# Reading a minibinder interface, one trial at a time

The starting design is a 75-residue minibinder that lays two helices against its target, a winged helix-turn-helix transcriptional regulator from Verrucomicrobiaceae. All structures and binding effects here come from computation rather than measurement.

Target sequence: MSSSSRPCPALIARQASVFKALAHPGRMAMVHALADGPLPATQLATIAGCTPPTASRHLAVLRVAGVLRDERRGQQVFYHLSYPCVLSFAECIEHTEPDHQSSTPCCA

Starting binder sequence: SNASNMSFLDRVIRRALREAESEDPDVQARARNIMRTIIEAKMRRRGISKEEAIERQRAVLSEEQVRLLEEKLNQ

Modelled complex:
Amino acid sequence: MSSSSRPCPALIARQASVFKALAHPGRMAMVHALADGPLPATQLATIAGCTPPTASRHLAVLRVAGVLRDERRGQQVFYHLSYPCVLSFAECIEHTEPDHQSSTPCCA
Amino acid sequence: SNASNMSFLDRVIRRALREAESEDPDVQARARNIMRTIIEAKMRRRGISKEEAIERQRAVLSEEQVRLLEEKLNQ
Repeated sequence: MSSSSRPCPALIARQASVFKALAHPGRMAMVHALADGPLPATQLATIAGCTPPTASRHLAVLRVAGVLRDERRGQQVFYHLSYPCVLSFAECIEHTEPDHQSSTPCCA
Repeated sequence: SNASNMSFLDRVIRRALREAESEDPDVQARARNIMRTIIEAKMRRRGISKEEAIERQRAVLSEEQVRLLEEKLNQ
């Protein structure tokens, strides 16, 4: 009965908070790195090119928004994507970029 | 071409290989660290050796790129 209720401000705010959490190149790099499985914070920091304190803040932003969840494995914390659909949206952007660009030196 | 099969991490390795040829030693060191980190992640995810993880890169990297990867990870 998903259509029986009106959209509420809390749902809209939650959706907006997810997109706000993704609005950083380092955080998007972390999301992409997690596409094929979980990674510890140290590897995410290295892949995103940020210091450990900065990576900790990015991971907290992503976790609070519900984009990631953490899992303790011994003395390490591994991060998992909670919303794999984020990658589907990123894929859409990658494959349907406007045709008017003269060059596209993206992540290569 | 095999470029269409590349994962994100494979693309990051390819960029790091170009940066590993930089004259800036800090850029070189960072590039090696990135390559090592990704190879270690692949080793853990599949339960394979470093040598096999590097060898599997031949599916998406050229022979020259794989040789450079081996060289940089052994420094």

On the binder's first helix, F8 rests against target A29 and H32, L9 meets target A33 and I47, and R11 forms a salt bridge with target E94. On its second helix, T37 and I38 lie against the target helix bearing Q43, T46 and I47. Binder R44 reaches target Q43 and F78, while R45 sits along the target loop containing D36, G37 and L39.

Every substitution is in the binder and is tested on the current lead, the best design so far.

## Trial 1: T37H

Binder T37 packs against target Q43, T46 and I47. Is the T37H variant better than the starting design, worse, or the same?

Prediction: Far worse. No reliable binding pose emerges. The histidine ring may be hard to accommodate in this design where the smaller threonine fits. The starting design remains the lead.

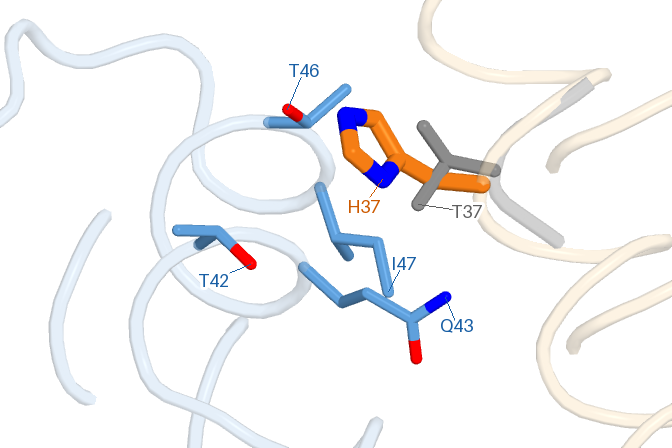
T37H is overlaid on the earlier pose near target T42, Q43, T46 and I47, with the old side chain gray, the new one orange and target residues blue. Dashes in these pictures mark polar contacts in a single prediction; the text follows the consensus of the predictions, so the two can differ.

## Trial 2: L9I/R45A

Binder L9 touches target A33 and I47. R45 hydrogen-bonds to the backbone of target A33 and G37 and lies against D36, G37 and L39. If L9I/R45A were the only difference, would binding stay the same?

Prediction: No, it would fall sharply. The model finds no dependable placement, and the pair is dropped. Alanine cannot make arginine's side-chain hydrogen bonds, and isoleucine reshapes a hydrophobic contact, so either could contribute.

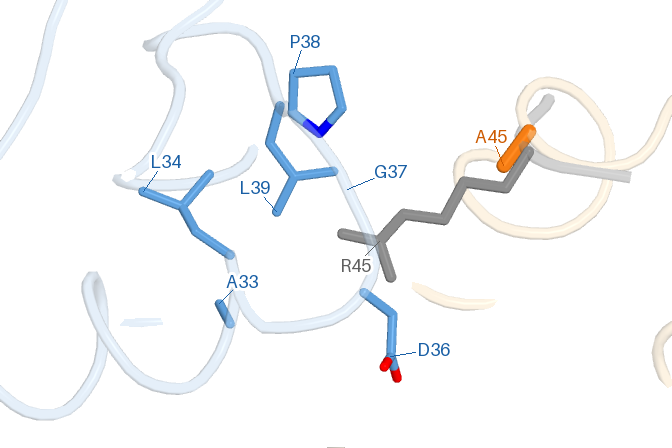
R45A is overlaid on the earlier pose beside target A33, D36, G37 and L39.

## Trial 3: L9R

Binder L9 sits against the nonpolar side chains of target A33 and I47. How does L9R alter recognition of the target?

Prediction: Recognition worsens. The binder's position becomes uncertain, plausibly because a charged group is poorly suited to this greasy patch. Leucine stays.

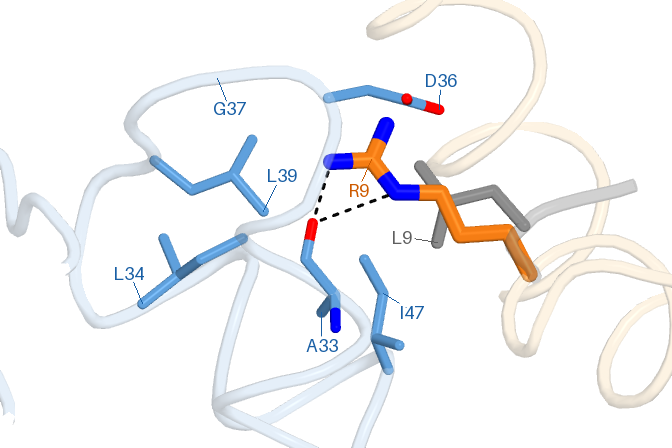
L9R is shown with target A33, L34, L39 and I47.

## Trial 4: R45Q

Binder R45 lies along the target loop, hydrogen-bonding to the backbone of A33 and G37. Would R45Q disrupt binding?

Prediction: No, it enhances binding. Glutamine keeps both those backbone partners and the packing against target D36, G37 and L39. Elsewhere, binder A41, R44 and R46 gain contact with target L39, P40 and D36, respectively. Binder I38 loses target I47, and R44 loses its hydrogen bond to Q43.

A shorter, neutral hydrogen-bond donor may let the second helix settle closer to the loop. R45Q is carried forward.

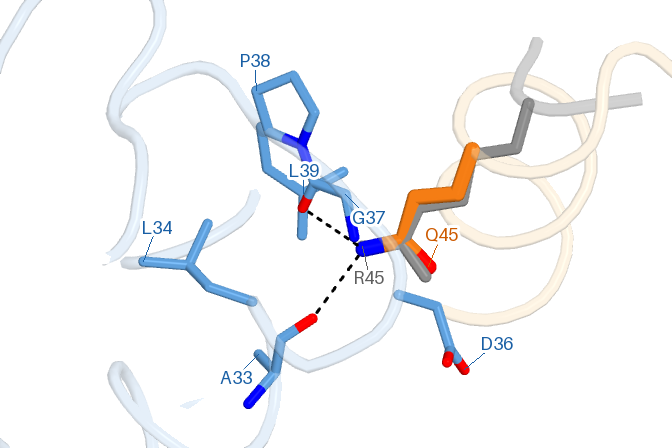
R45Q is shown beside target A33, D36, G37 and L39.

## Trial 5: F8L/Q45R

Binder F8 covers target A29 and H32, while Q45 holds the backbone of target A33 and G37. Would F8L/Q45R be worth keeping?

Prediction: No, binding declines steeply. No trustworthy pose remains. Restoring arginine undoes the previous change, but the starting design docked with arginine there. That casts suspicion on losing the broad phenylalanine ring, although F8L is not tested alone.

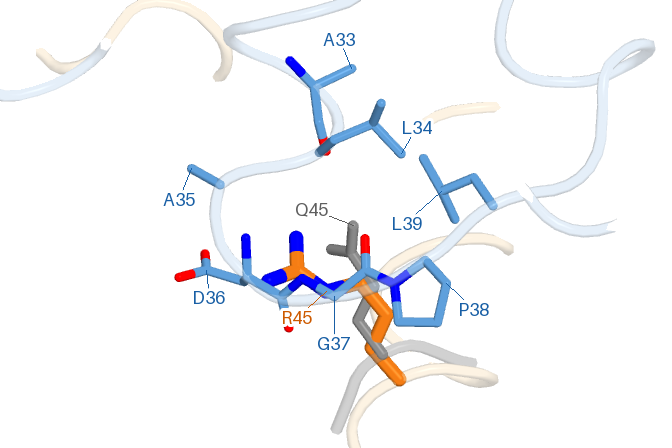
Q45R is overlaid on the earlier pose near target A33, D36, G37 and L39.

## Trial 6: R11K

Binder R11, on the first helix, pairs with target E94. Does R11K bind better than the current lead, worse, or the same?

Prediction: About the same. Lysine retains the positive charge but only grazes E94, which suggests that a firm salt bridge adds little. The lead keeps R11.

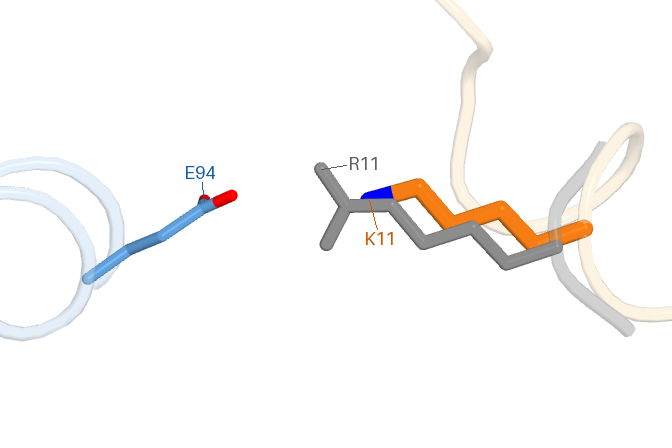
R11K is shown with target E94.

## Trial 7: T37H/R44Y

Binder T37 touches target Q43, T46 and I47, and R44 now rests on target P40 and F78. With T37H/R44Y as the only difference, would binding be unchanged?

Prediction: No, it would increase. H37 packs against target T42 and T46 and hydrogen-bonds to T46. Y44 spreads across target L39, P40, Q43 and F78 and hydrogen-bonds to Q76. Binder F8 and I38 pick up target I47, and I34 meets T46, while the R11 salt bridge disappears.

An aromatic ring plausibly suits this largely nonpolar surface between loop and strand, but neither substitution can take sole credit. T37H alone fared badly in the starting design, so its effect seems to depend on its neighbors, here Y44 and Q45. Both substitutions join the lead.

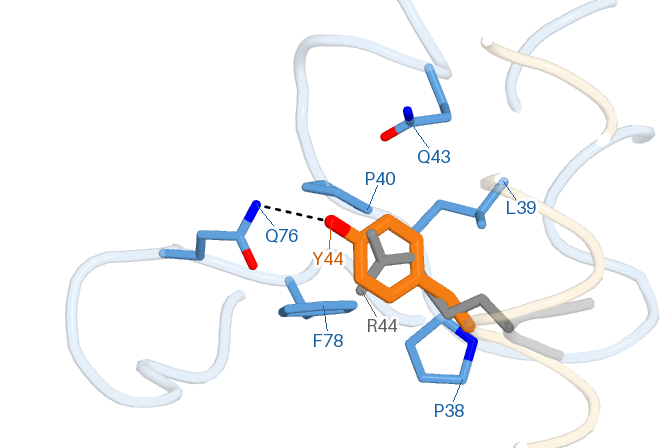
R44Y is shown among target L39, P40, Q43, Q76 and F78.

## Trial 8: I34T

Binder I34, on the second helix, leans on target T46. What does I34T do to recognition?

Prediction: Recognition is essentially unchanged. Threonine still touches T46, and the salt bridge from binder R11 to target E94 returns. Both side chains branch near the backbone, so that shape may be enough for this contact. The lead retains I34.

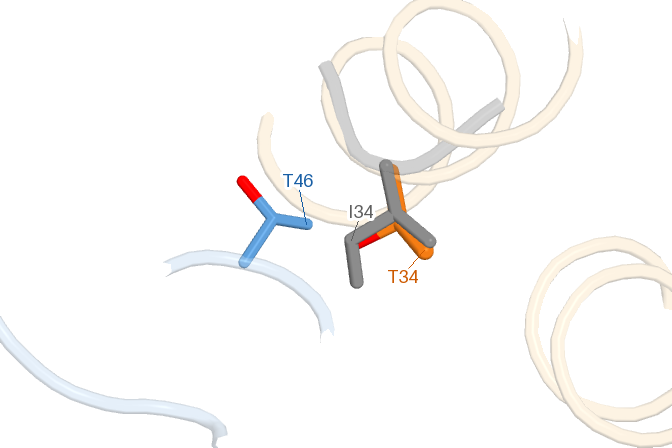
I34T is shown next to target T46.

## Trial 9: L9F/E40H

Binder L9 contacts target A33 and I47, and E40 hydrogen-bonds to target Q43. Would L9F/E40H disrupt binding?

Prediction: Yes, severely. The binder has no convincing placement. Phenylalanine may crowd leucine's site, or histidine may fail to replace glutamate as a partner for Q43. The effects cannot be separated, and neither change is kept.

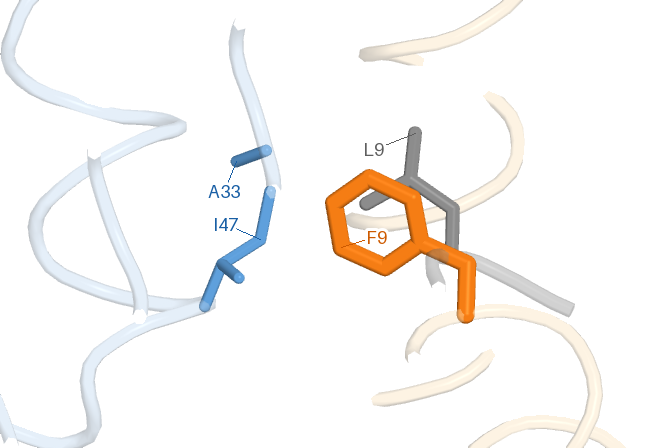
L9F is shown with target A33 and I47.

## Trial 10: R15N

Binder R15 lies on the first helix and has no persistent contact with the target. Is R15N worth adopting?

Prediction: No, binding declines. Asparagine makes no lasting contact either, so the contacts do not explain the loss. Its weaker preference for helices is one possibility.

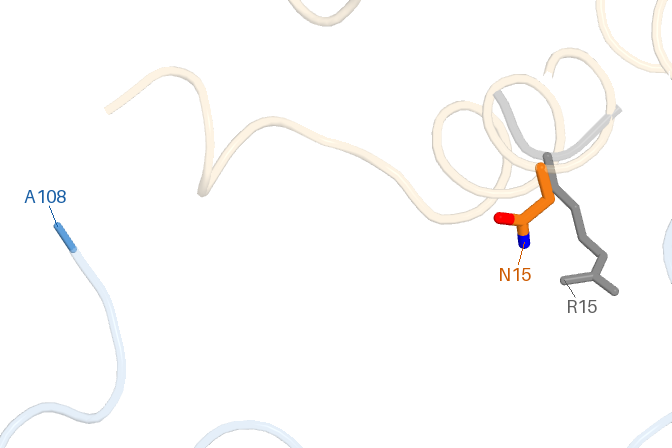
R15N is shown with target A108.

## Trial 11: R15F

The lead still has R15, without a regular partner on the target. Is R15F better for binding, worse, or the same?

Prediction: Far worse. F15 also finds no stable partner. Farther away, binder H37 loses its hydrogen bond to target T46 and gains packing against Q43. Both replacements at position 15 remove a positive charge, so arginine may help indirectly, through overall charge or the binder's own structure. R15 stays.

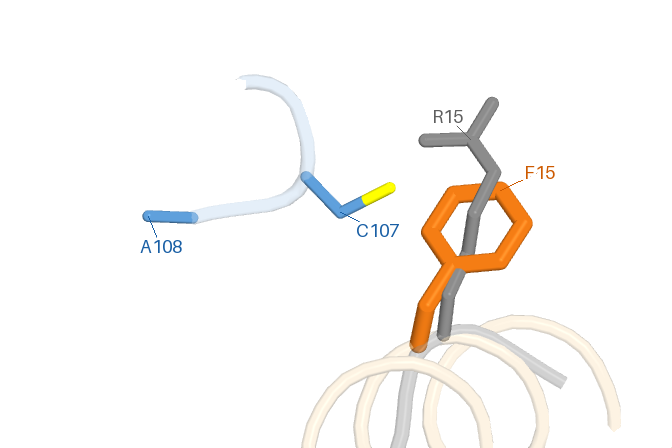
R15F is shown with target C107 and A108.

## Trial 12: E21K/Y44Q

Binder E21, on the first helix, has no lasting target contact. Y44 covers target L39, P40, Q43 and F78 and bonds to Q76. Would binding hold steady with E21K/Y44Q?

Prediction: No, it would drop greatly. The pose becomes unreliable, and the pair is discarded. Losing the ring's broad packing is a likely cause, but the charge reversal could also matter, since position 15 shows that residues without contacts can count.

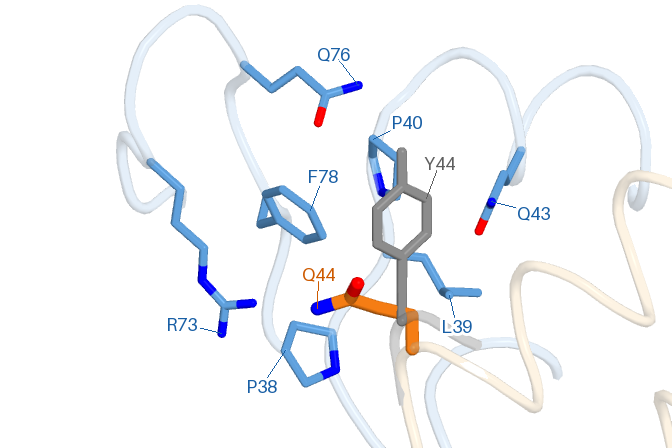
Y44Q is shown near target L39, P40, Q43, Q76 and F78.

## Trial 13: I38V

Binder I38, on the second helix, packs against target I47. How does I38V affect recognition?

Prediction: Recognition improves. Valine touches the same residue, and no other contacts change, so they offer no clear explanation. Being one carbon smaller, it may fit more comfortably while remaining hydrophobic. I38V enters the lead.

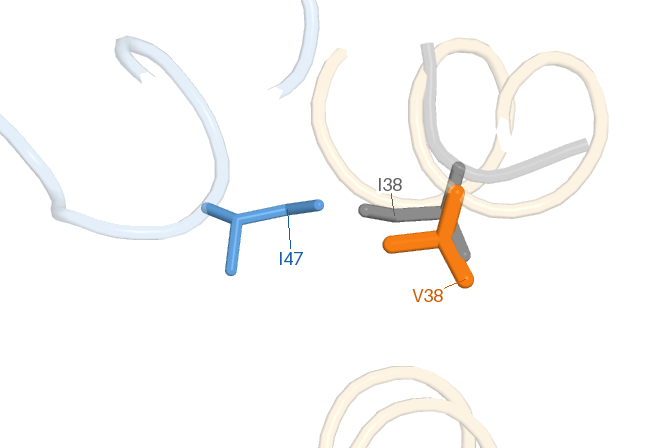
I38V is shown against target I47.

## Trial 14: F8W/R18Y

Binder F8 now touches target A29, H32, A33 and I47, while R18, on the same helix, has no consistent partner. Would F8W/R18Y interfere with binding?

Prediction: Yes, binding weakens. W8 retains those contacts and, along with binder V12, reaches A108 at the target's C-terminus. Y18 makes no steady contact, and binder H37 loses its hydrogen bond to target T46. The bigger ring may shift the binder, or losing R18 may be costly. Despite the added contacts, the lead is unchanged.

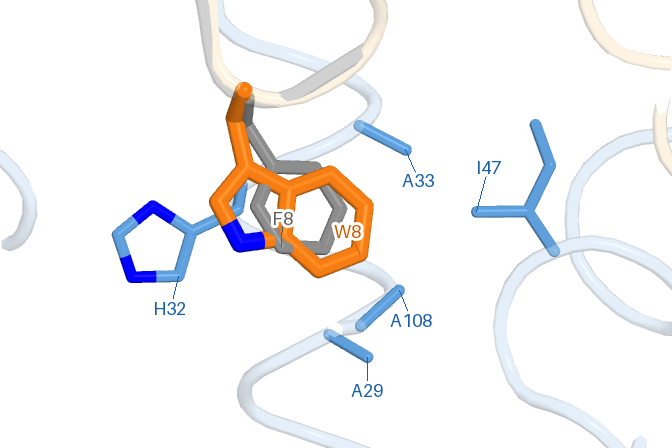
F8W is shown among target A29, H32, A33, I47 and A108.

## Trial 15: Y44F

Binder Y44 lays its ring over target L39, P40, Q43 and F78 and hydrogen-bonds to Q76. Would Y44F be worth keeping?

Prediction: Not especially; binding barely changes. Phenylalanine preserves the packing and gives up the bond to Q76. This suggests that the ring matters more than the hydroxyl. The lead keeps tyrosine.

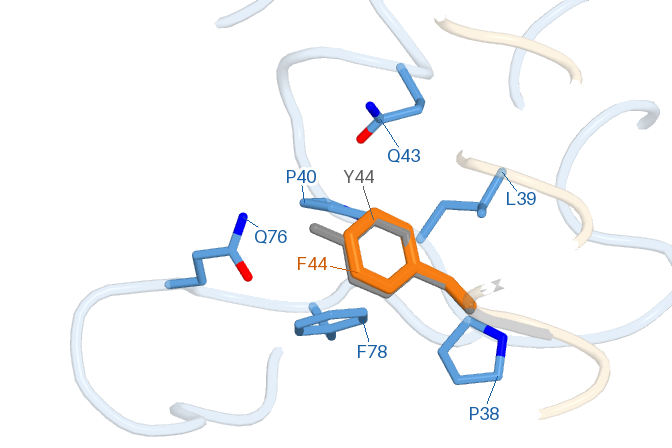
Y44F is shown among target L39, P40, Q43, Q76 and F78.

## Trial 16: R11E/R46M

Binder R11 has no steady target contact in the current lead, and R46, on the second helix, only brushes target D36. Does R11E/R46M bind better, worse, or the same?

Prediction: Far worse. No credible pose is found, and both arginines stay. Their slight contacts hardly explain this. The substitutions do make the binder more negative near acidic target E94 and D36, so less favorable electrostatics may be responsible.

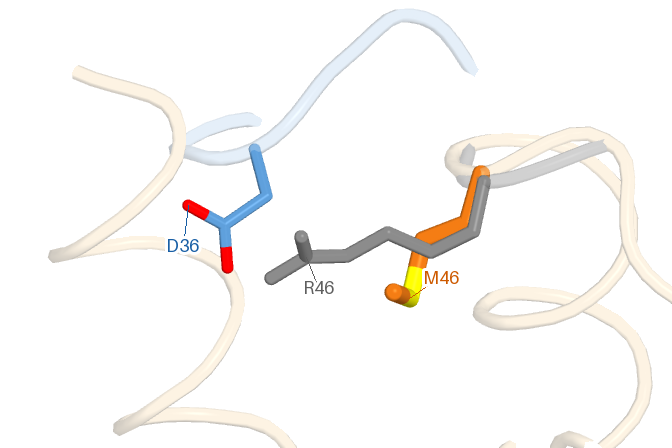
R46M is overlaid on the earlier pose near target D36.

## Trial 17: E40A/Y44H

Binder E40 hydrogen-bonds to target Q43, and Y44 spans target L39, P40, Q43 and F78 while bonding to Q76. Would E40A/Y44H leave binding as it is?

Prediction: No, it would decrease greatly. The model cannot place the binder with confidence. Alanine cannot supply glutamate's hydrogen bond, and histidine offers a smaller, more polar ring. Either or both could be responsible, and neither is adopted.

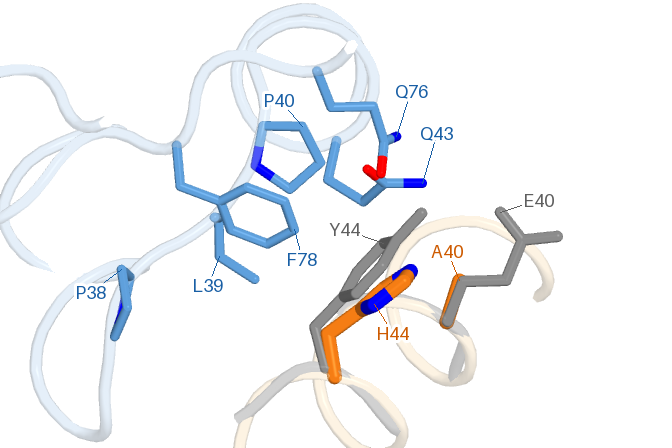
E40A/Y44H is overlaid on the earlier pose near target L39, P40, Q43, Q76 and F78.

## Trial 18: L9I

Binder L9 still rests on target A33 and I47. How does L9I alone alter recognition?

Prediction: Recognition worsens. Isoleucine touches both residues, but binder V38 loses contact with target I47. Moving the side chain's branch closer to the backbone may disturb how the two binder helices share that residue. Leucine is retained.

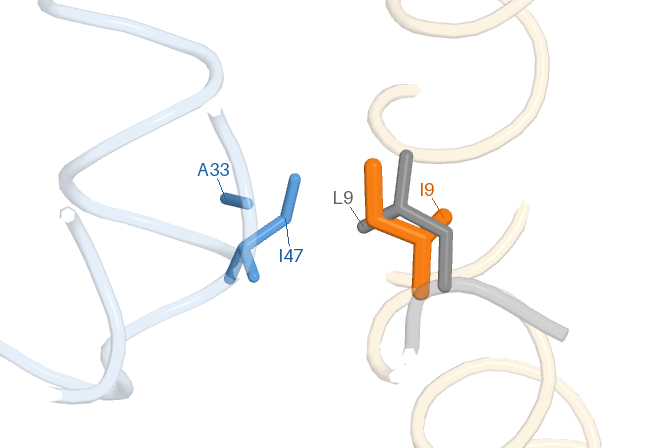
L9I is shown against target A33 and I47.

## What this target wants from a binder

The best design overall carries T37H/I38V/R44Y/R45Q. It is predicted to bind far better than the starting design, with a confidently modelled interface.

Final binder sequence: SNASNMSFLDRVIRRALREAESEDPDVQARARNIMRHVIEAKMYQRGISKEEAIERQRAVLSEEQVRLLEEKLNQ

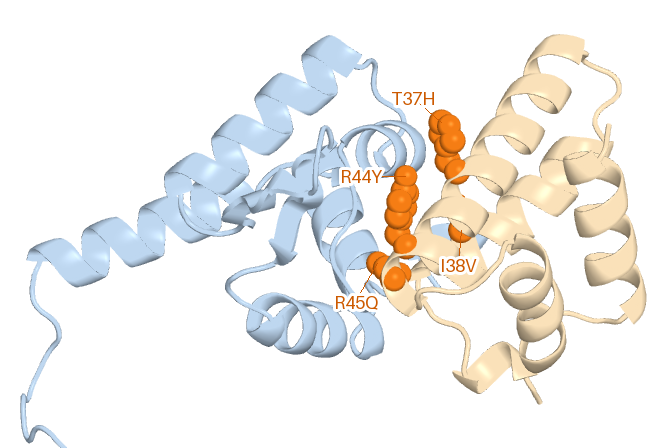
The final complex has the target in pale blue and the binder in pale orange, with side chains that differ from the start as orange spheres.

The predictions favor closely fitted hydrophobic side chains on the target patch around A29, H32, A33 and I47. That means phenylalanine at binder position 8, leucine at 9 and valine at 38. Position 9 appears particular about both shape and charge, as isoleucine and arginine each fare worse there.

Along the second helix, they favor glutamine at 45 to bond to the backbone of target A33 and G37, and tyrosine or phenylalanine at 44 to cover target L39, P40, Q43 and F78. Histidine at 37 engages target T42 and T46, but is supported only alongside Q45 and an aromatic residue at 44. Binder E40 and A41 complete the surface against target Q43 and L39, though neither is tested alone. Position 34 accepts isoleucine or threonine.

The hydrogen bond to target Q76 and the salt bridge to E94 look dispensable. The predictions argue against replacing binder R15 with asparagine or phenylalanine, or removing the positive charges at 11 and 46 together. With less certainty, because the changes came in pairs, they also discourage resizing F8, replacing E40, or putting a smaller polar residue at 44.